# Minibinder variants against the translation repressor RelE

The target is the translation repressor RelE from Bacteroidota.

Target sequence: MKKRRIEYTVRFKKNLKKFRHMPEKRAKITKAIQILAEGLPIPLSMRPHKLIGDYAGYMELHIEGDLLLIWIELNANNEEIIRLSRIGSHSELFGT

Starting binder: NNKDNEIYPVDFDAVMRESMAEFDRRFPGAGDSPAAIATFRDMLFMRLLRVANRATGDPDDDQ

In silico complex, binder last:
Amino acid sequence: MKKRRIEYTVRFKKNLKKFRHMPEKRAKITKAIQILAEGLPIPLSMRPHKLIGDYAGYMELHIEGDLLLIWIELNANNEEIIRLSRIGSHSELFGT
Amino acid sequence: NNKDNEIYPVDFDAVMRESMAEFDRRFPGAGDSPAAIATFRDMLFMRLLRVANRATGDPDDDQ
């Protein structure tokens, strides 16, 4: 099993706080973070893919229907780094 | 603003160990049922949320 370093932005932390009172979503969010942190294969049902445009270089997956996790994979000092950048609904992240 | 772009390292191994230890104390012998796993993941979630509070001075969650 492959380990990766985890970082997150202040914006990600702020996004994450709103789910603290939603137990079902918390469990799914944490599962997605564990998958990324442990270097496990992302289930195809989460539809991982690369983003374009303003988020070029970033990845997206679907924790559930309209709950998206956006991150970027970086390499520094021979470590893989997972920077958790945004989480939320499509409208919250992209403006509708 | 600049604060929203700040990056916080997360020692995931430490957070995992602490969450497992807390779970084992709170629920000895619980095993790995779906309910036990969900409870563990809630504890892990709350610790992941608290990680950046030291760096920014944000209040901890009430759990």
């Amino acid at each position: 099993m492959k380990k990766r370093r985890i970082e997150y932005t202040v914006r990600f932390k702020k996004n994450l706080k709103k789910f603290r009172h939603m137990p079902e979503k918390r469990a799914k969010i944490t599962k997605a973070i564990q998958i990324l942190a442990e270097g496990l294969p992302i289930p195809l049902s989460m539809r991982p893919h690369k983003l374009i445009g303003d988020y070029a270089g970033y990845m997206e997956l679907h924790i559930e229907g309209d709950l998206l996790l956006i991150w970027i994979e970086l390499n520094a000092n021979n470590e893989e780094i997972i920077r958790l950048s945004r989480i939320g609904s499509h409208s919250e992240l992209f403006g509708t | 603003n600049n604060k929203d772009n700040e990056i916080y390292p997360v020692d995931f191994d430490a957070v995992m160990r602490e969450s497992m230890a807390e779970f084992d104390r709170r629920f000895p012998g619980a095993g790995d049922s779906p309910a036990a796993i969900a409870t563990f993941r809630d504890m892990l979630f709350m610790r992941l949320l608290r990680v950046a509070n030291r760096a920014t001075g944000d209040p901890d969650d009430d759990q």

All structures and changes in binding described here are computed predictions, with no measurement to confirm them.

1. Problem: With the starting binder as the baseline, what does Phe12Val do to the predicted strength of the complex? Solution: It weakens it. Phe12, in the binder's first helix, rests against target Gln34 and Ala37, whereas valine meets target Ile6 instead. Binder Tyr8 gains contact with target Lys13, but valine is probably too small to replace the ring.

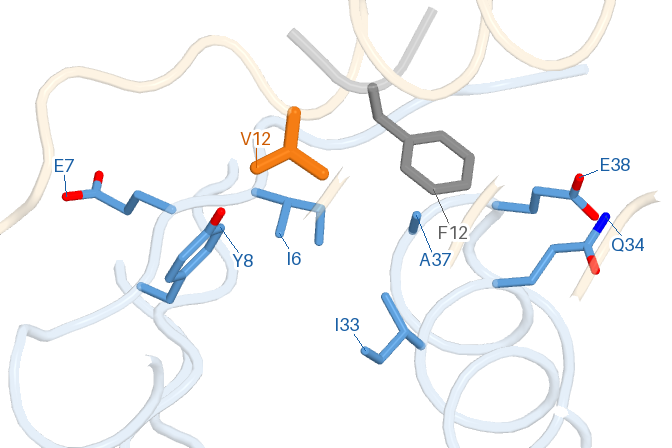
Phe12Val near target Ile6, Gln34 and Ala37, with the old side chain gray, the new one orange and target residues blue. The close-ups each come from a single predicted structure, whose polar contacts are dashed; some don't hold up in repeat predictions, and the text doesn't count them.

2. Problem: True or false: Asp58Glu would boost the binder's predicted affinity. Solution: False; it stays level. Either acid in this binder loop lies against target Lys13 and forms a salt bridge with it, so the extra length seems to add nothing.

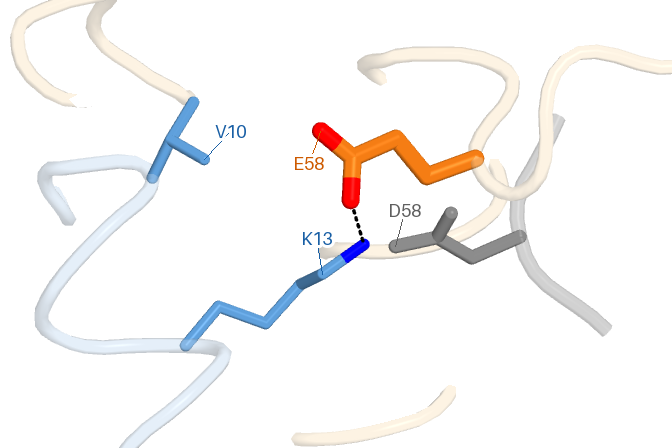
Asp58Glu beside target Val10 and Lys13.

3. Problem: Is the Asp42Ser variant predicted to bind worse than the baseline? Solution: No, it does better and becomes the baseline. In the binder's second helix, a salt bridge to target Arg26 gives way to a hydrogen bond and close contact with that arginine. A small, neutral hydroxyl may fit more easily and cost less to strip of water than a carboxylate.

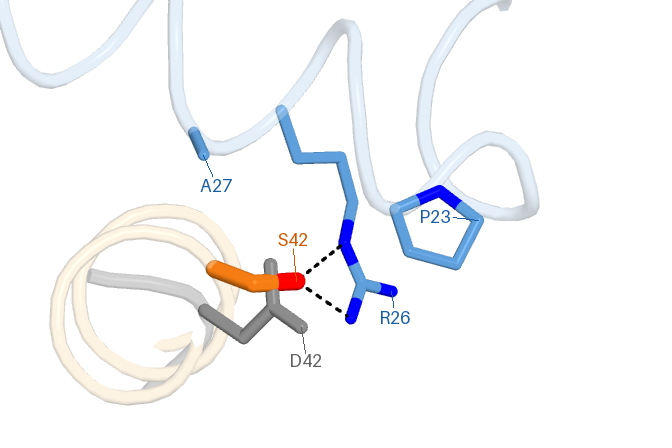
Asp42Ser with target Pro23, Arg26 and Ala27.

4. Problem: If Lys3Arg is introduced, does modelled binding go down? Solution: No, it holds steady. Both side chains in this binder loop only graze target Val10. A new contact between binder Phe12 and target Ile6 brings no evident benefit.

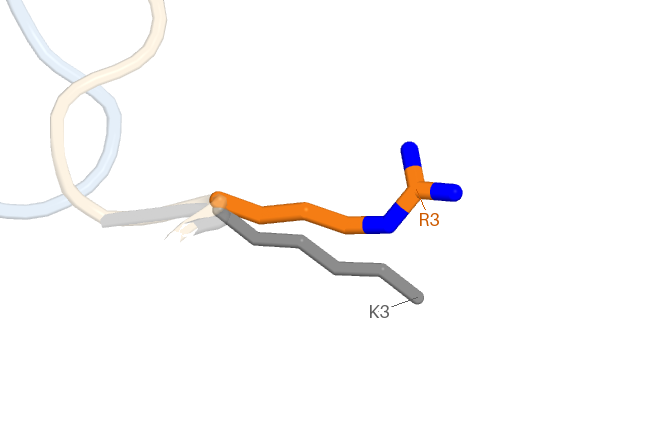
Lys3Arg, with no target residue near enough to draw.

5. Problem: What consequence is Asn53Trp expected to have for binding? Solution: Essentially none. This second-helix position trades a hydrogen bond to target Lys13 for packing against target Lys13 and Lys17. Binder Asp60 gains a salt bridge to target Lys17, while binder Ser42 loses its packing against target Arg26. The gains and losses may cancel.

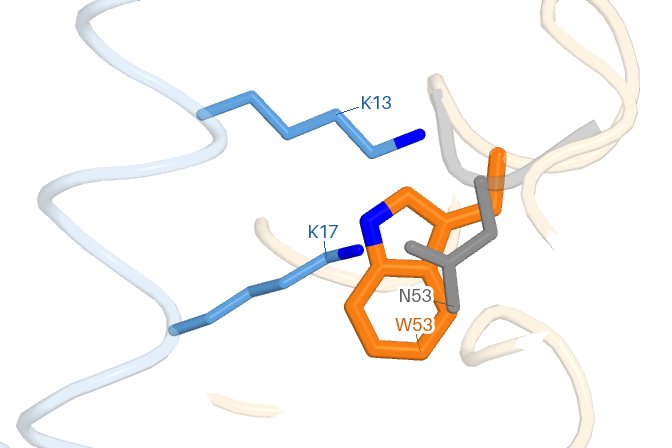
Asn53Trp beside target Lys13 and Lys17.

6. Problem: What does Asn53Gln do to the computed strength of the complex? Solution: Nothing notable. The longer amide loses the hydrogen bond to target Lys13 and hardly meets that residue, suggesting that the bond contributes little.

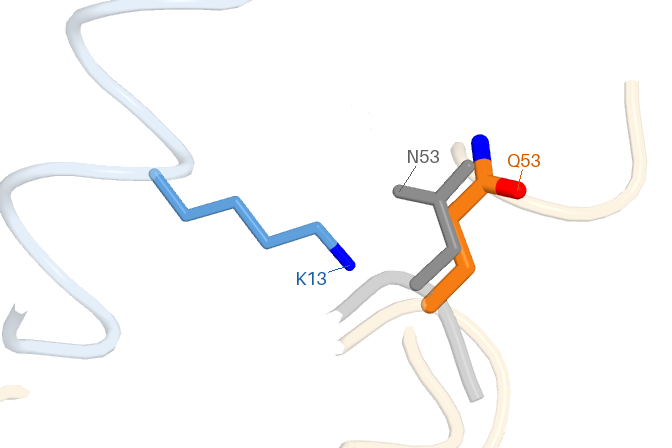
Asn53Gln near target Lys13.

7. Problem: True or false: Phe12Asp would raise predicted affinity. Solution: False; it goes down. Aspartate gives up target Gln34 and Ala37 and only brushes target Lys3, Arg4 and Ile6. Binder Met16 also loses contact with target Gln34, which binder Leu44 now touches. A short, charged side chain seems poorly suited to this largely nonpolar patch.

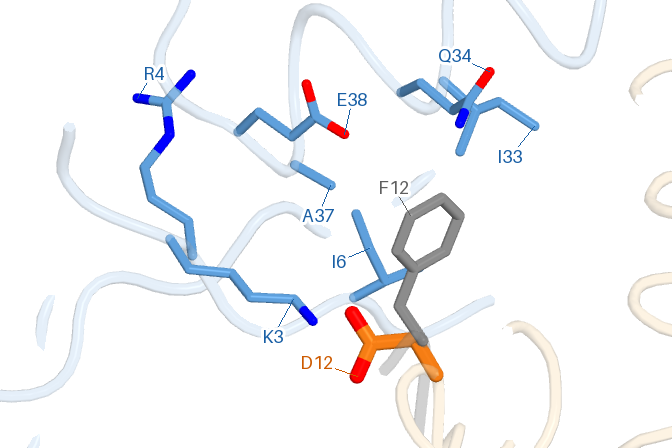
Phe12Asp with target Lys3, Arg4, Ile6, Gln34 and Ala37.

8. Problem: Is the Ile7Val variant expected to bind worse than the baseline? Solution: No, it is about equivalent. On the binder's strand, valine keeps contact with target Thr9 and Arg83 but loses target Glu7. A backbone hydrogen bond between binder Leu48 and target Tyr8 also disappears. Both isoleucine and valine are beta-branched and suit strands, which may explain the tolerance.

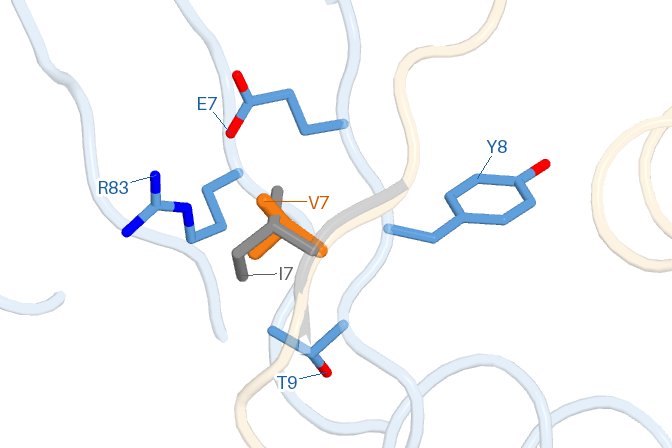
Ile7Val alongside target Glu7, Thr9 and Arg83.

9. Problem: If Ala38Lys is introduced, does predicted binding drop? Solution: No, it holds steady. Alanine in the second helix scarcely reaches target Ala27, while lysine forms a salt bridge with target Glu24. Binder Phe12 gains packing against target Ile6, and binder Ser42 loses its packing against target Arg26. The new ion pair may only just repay the cost of displacing water.

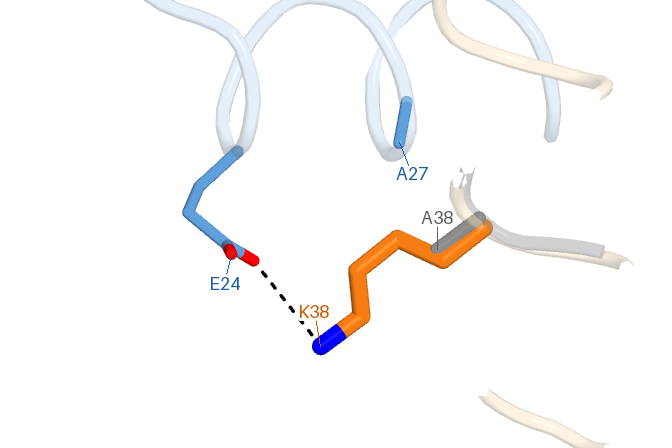
Ala38Lys near target Glu24 and Ala27.

10. Problem: What consequence does Leu44Arg have for modelled binding? Solution: It becomes much weaker. Arginine keeps this second-helix position's contact with target Thr30 and adds a hydrogen bond to target Gln34. However, binder Arg41 loses those same interactions, and binder Met16 loses target Gln34, although binder Phe12 gains target Ile33. The long, positive side chain probably crowds its neighbours and repels binder Arg41.

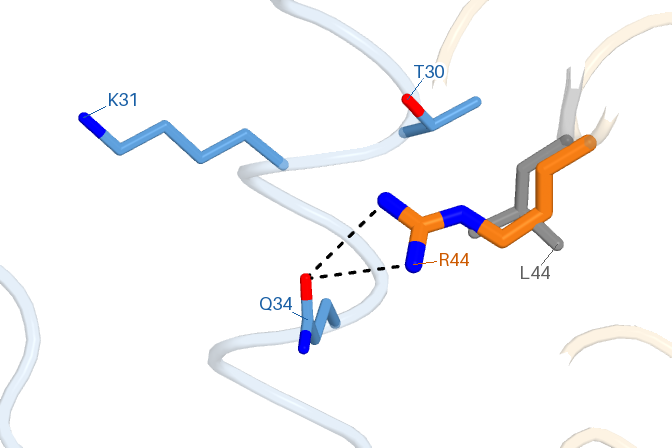
Leu44Arg with target Thr30, Lys31 and Gln34.

11. Problem: True or false: Phe45Glu would boost computed affinity. Solution: False; it falls sharply. From the second helix, Phe45 nestles among target Leu16, Phe19, Arg20, Arg26 and Ile29. The variant cannot be placed reliably on the target, so its contacts are unknown. A charge is probably a costly replacement for the ring in this hydrophobic pocket.

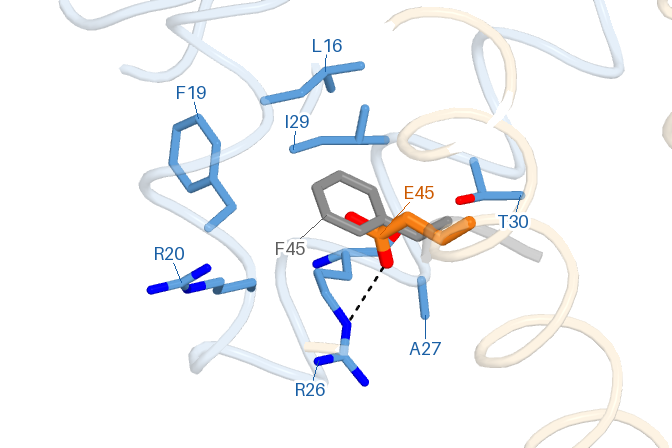
Phe45Glu with target Leu16, Phe19, Arg20, Arg26 and Ile29.

12. Problem: Is the Pro9Ser variant predicted to bind worse than the baseline? Solution: No, about equally well. Either residue on the binder's strand only skims the target around Ile6 and Glu7. The backbone hydrogen bond between binder Leu48 and target Tyr8 is again lost without evident cost.

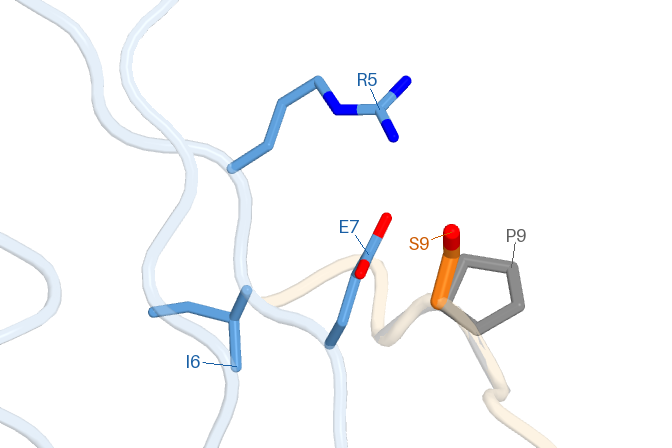
Pro9Ser beside target Arg5, Ile6 and Glu7.

13. Problem: If Leu44Ala is introduced, does predicted binding go down? Solution: No, it rises greatly, and the mutation joins Asp42Ser in the baseline. Alanine nearly gives up leucine's contact with target Thr30, and binder Ser42 loses packing against target Arg26. Yet binder Met16 now reaches target Thr30, and binder Phe12 adds target Ile6 and Ile33. Together with the arginine result, this suggests that a small residue lets its neighbours settle onto the target.

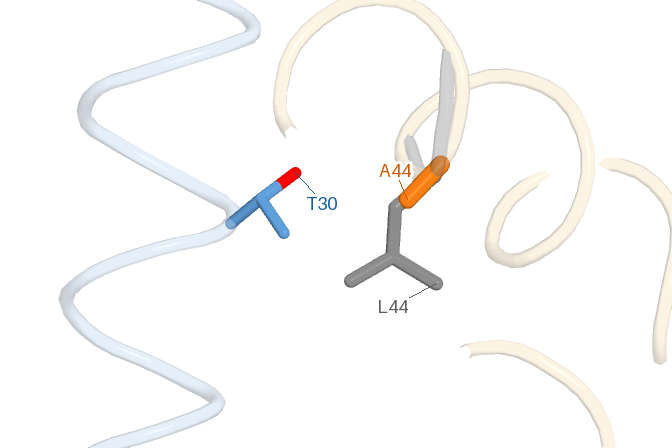
Leu44Ala next to target Thr30.

14. Problem: What consequence is Phe12Ile expected to have for binding? Solution: Little or none. Isoleucine keeps target Ile6 and Ala37 but loses target Ile33 and Gln34, while binder Met16 loses target Thr30. It may supply enough hydrophobic bulk where valine and aspartate do not, though those variants come from different baselines.

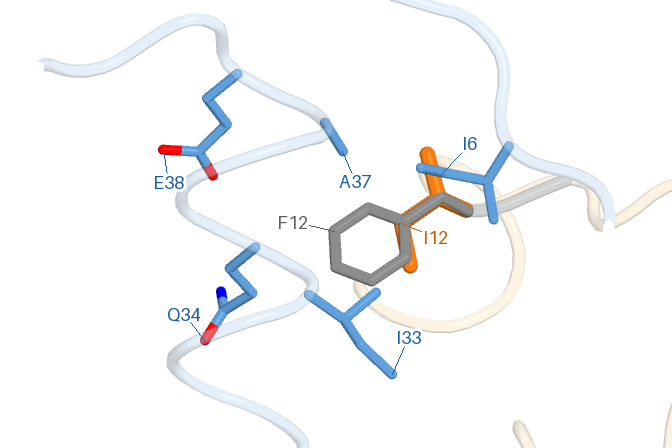
Phe12Ile with target Ile6, Ile33, Gln34 and Ala37.

15. Problem: What does Ser42Asp do to the modelled strength of the complex? Solution: It weakens it, so serine stays. In this baseline, serine hydrogen-bonds to target Arg26 and the backbone of target Pro23. Aspartate lies against both and restores the Arg26 salt bridge but loses the Pro23 bond. Even with a new salt bridge from binder Asp60 to target Lys17, the small hydroxyl again seems the better fit.

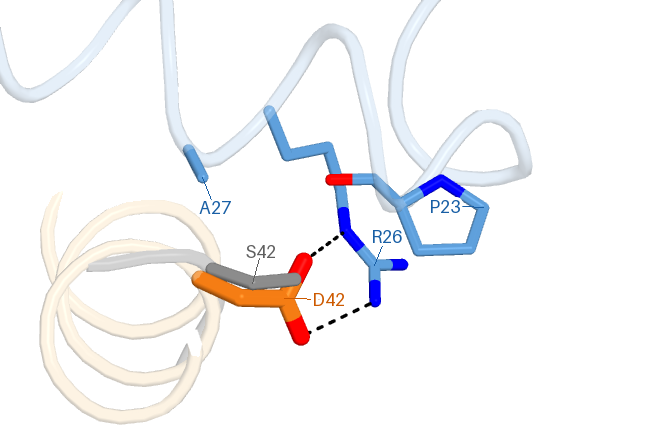
Ser42Asp near target Pro23, Arg26 and Ala27.

16. Problem: True or false: Ala52Met would raise predicted affinity. Solution: True, it goes up, and this variant becomes the baseline. Alanine in the second helix touches only target Lys13, whereas methionine also reaches target Tyr8, Phe12 and Leu16. Filling this hydrophobic space probably outweighs losses elsewhere, including binder Leu49's contact with target Leu16 and binder Ser42's bond to target Pro23.

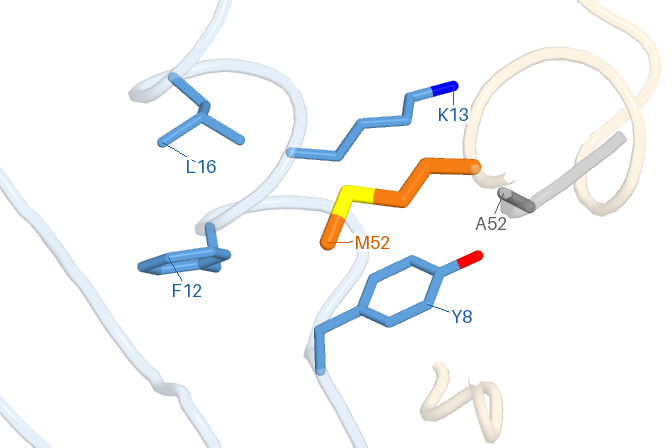
Ala52Met with target Tyr8, Phe12, Lys13 and Leu16.

17. Problem: Is the Asp61Arg variant expected to bind worse than the baseline? Solution: No, it is roughly equivalent. Aspartate in the binder's tail lies against target Lys17 and Arg20, while arginine makes no lasting contact. The tail may be too mobile for these contacts to matter much.

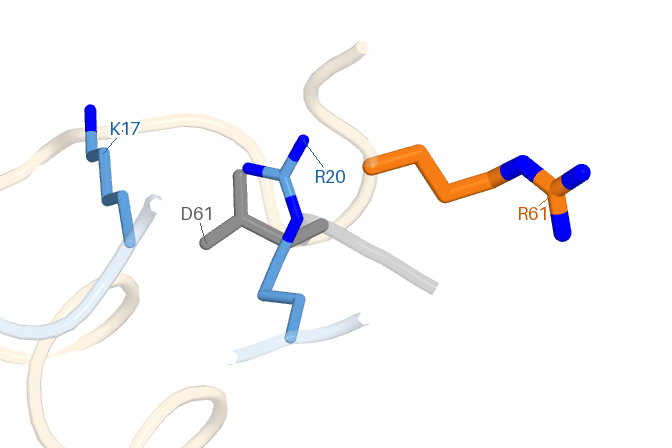
Asp61Arg with target Lys17 and Arg20.

18. Problem: If Asp58Ser is introduced, does computed binding drop? Solution: No, it holds steady. Serine loses the salt bridge to target Lys13, and binder Asp61 leaves target Arg20, while binder Thr56 gains contact with target Tyr8. An acid at this position appears dispensable.

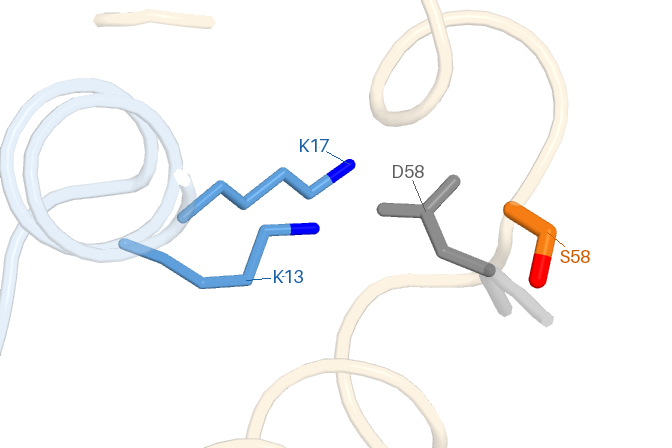
Asp58Ser with target Lys13 and Lys17.

The best design overall carries Asp42Ser, Leu44Ala and Ala52Met, and is predicted to bind far better than the starting binder.

Final sequence: NNKDNEIYPVDFDAVMRESMAEFDRRFPGAGDSPAAIATFRSMAFMRLLRVMNRATGDPDDDQ

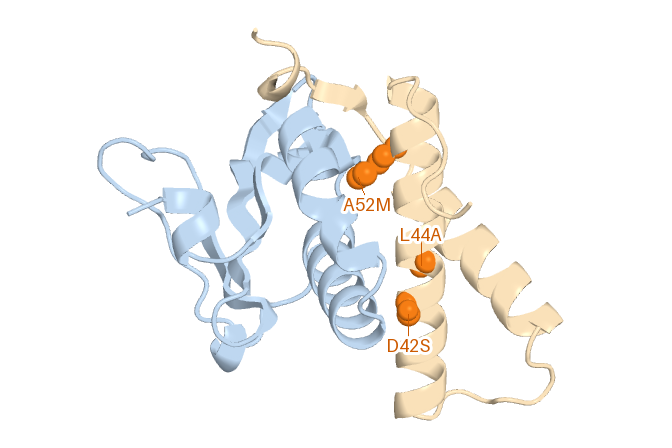
The whole final complex, with the target pale blue, the binder pale orange and the side chains that differ from the start as orange spheres.

The predictions favor a binder that pairs its backbone with the target's strand at Ile6 and Tyr8 and sets hydrophobic side chains against the target's helices. Binder position 45 suits an aromatic ring in the pocket around target Leu16, Phe19 and Ile29. Binder position 12 suits a sizeable nonpolar residue, phenylalanine or isoleucine, near target Ile6 and Ala37. Binder position 52 benefits from methionine's reach toward target Tyr8, Phe12 and Leu16.

Between these anchors, the predictions favor small binder residues: serine at 42, hydrogen-bonded to target Arg26, and alanine at 44, apparently leaving room for binder Met16 and Arg41 against target Thr30 and Gln34. They disfavor acids at binder positions 12, 42 and 45, valine at 12, and bulk at 44, especially arginine. The mutations tried at binder positions 3, 7, 9, 38, 53, 58 and 61 change predicted binding little, even when they add or remove a salt bridge.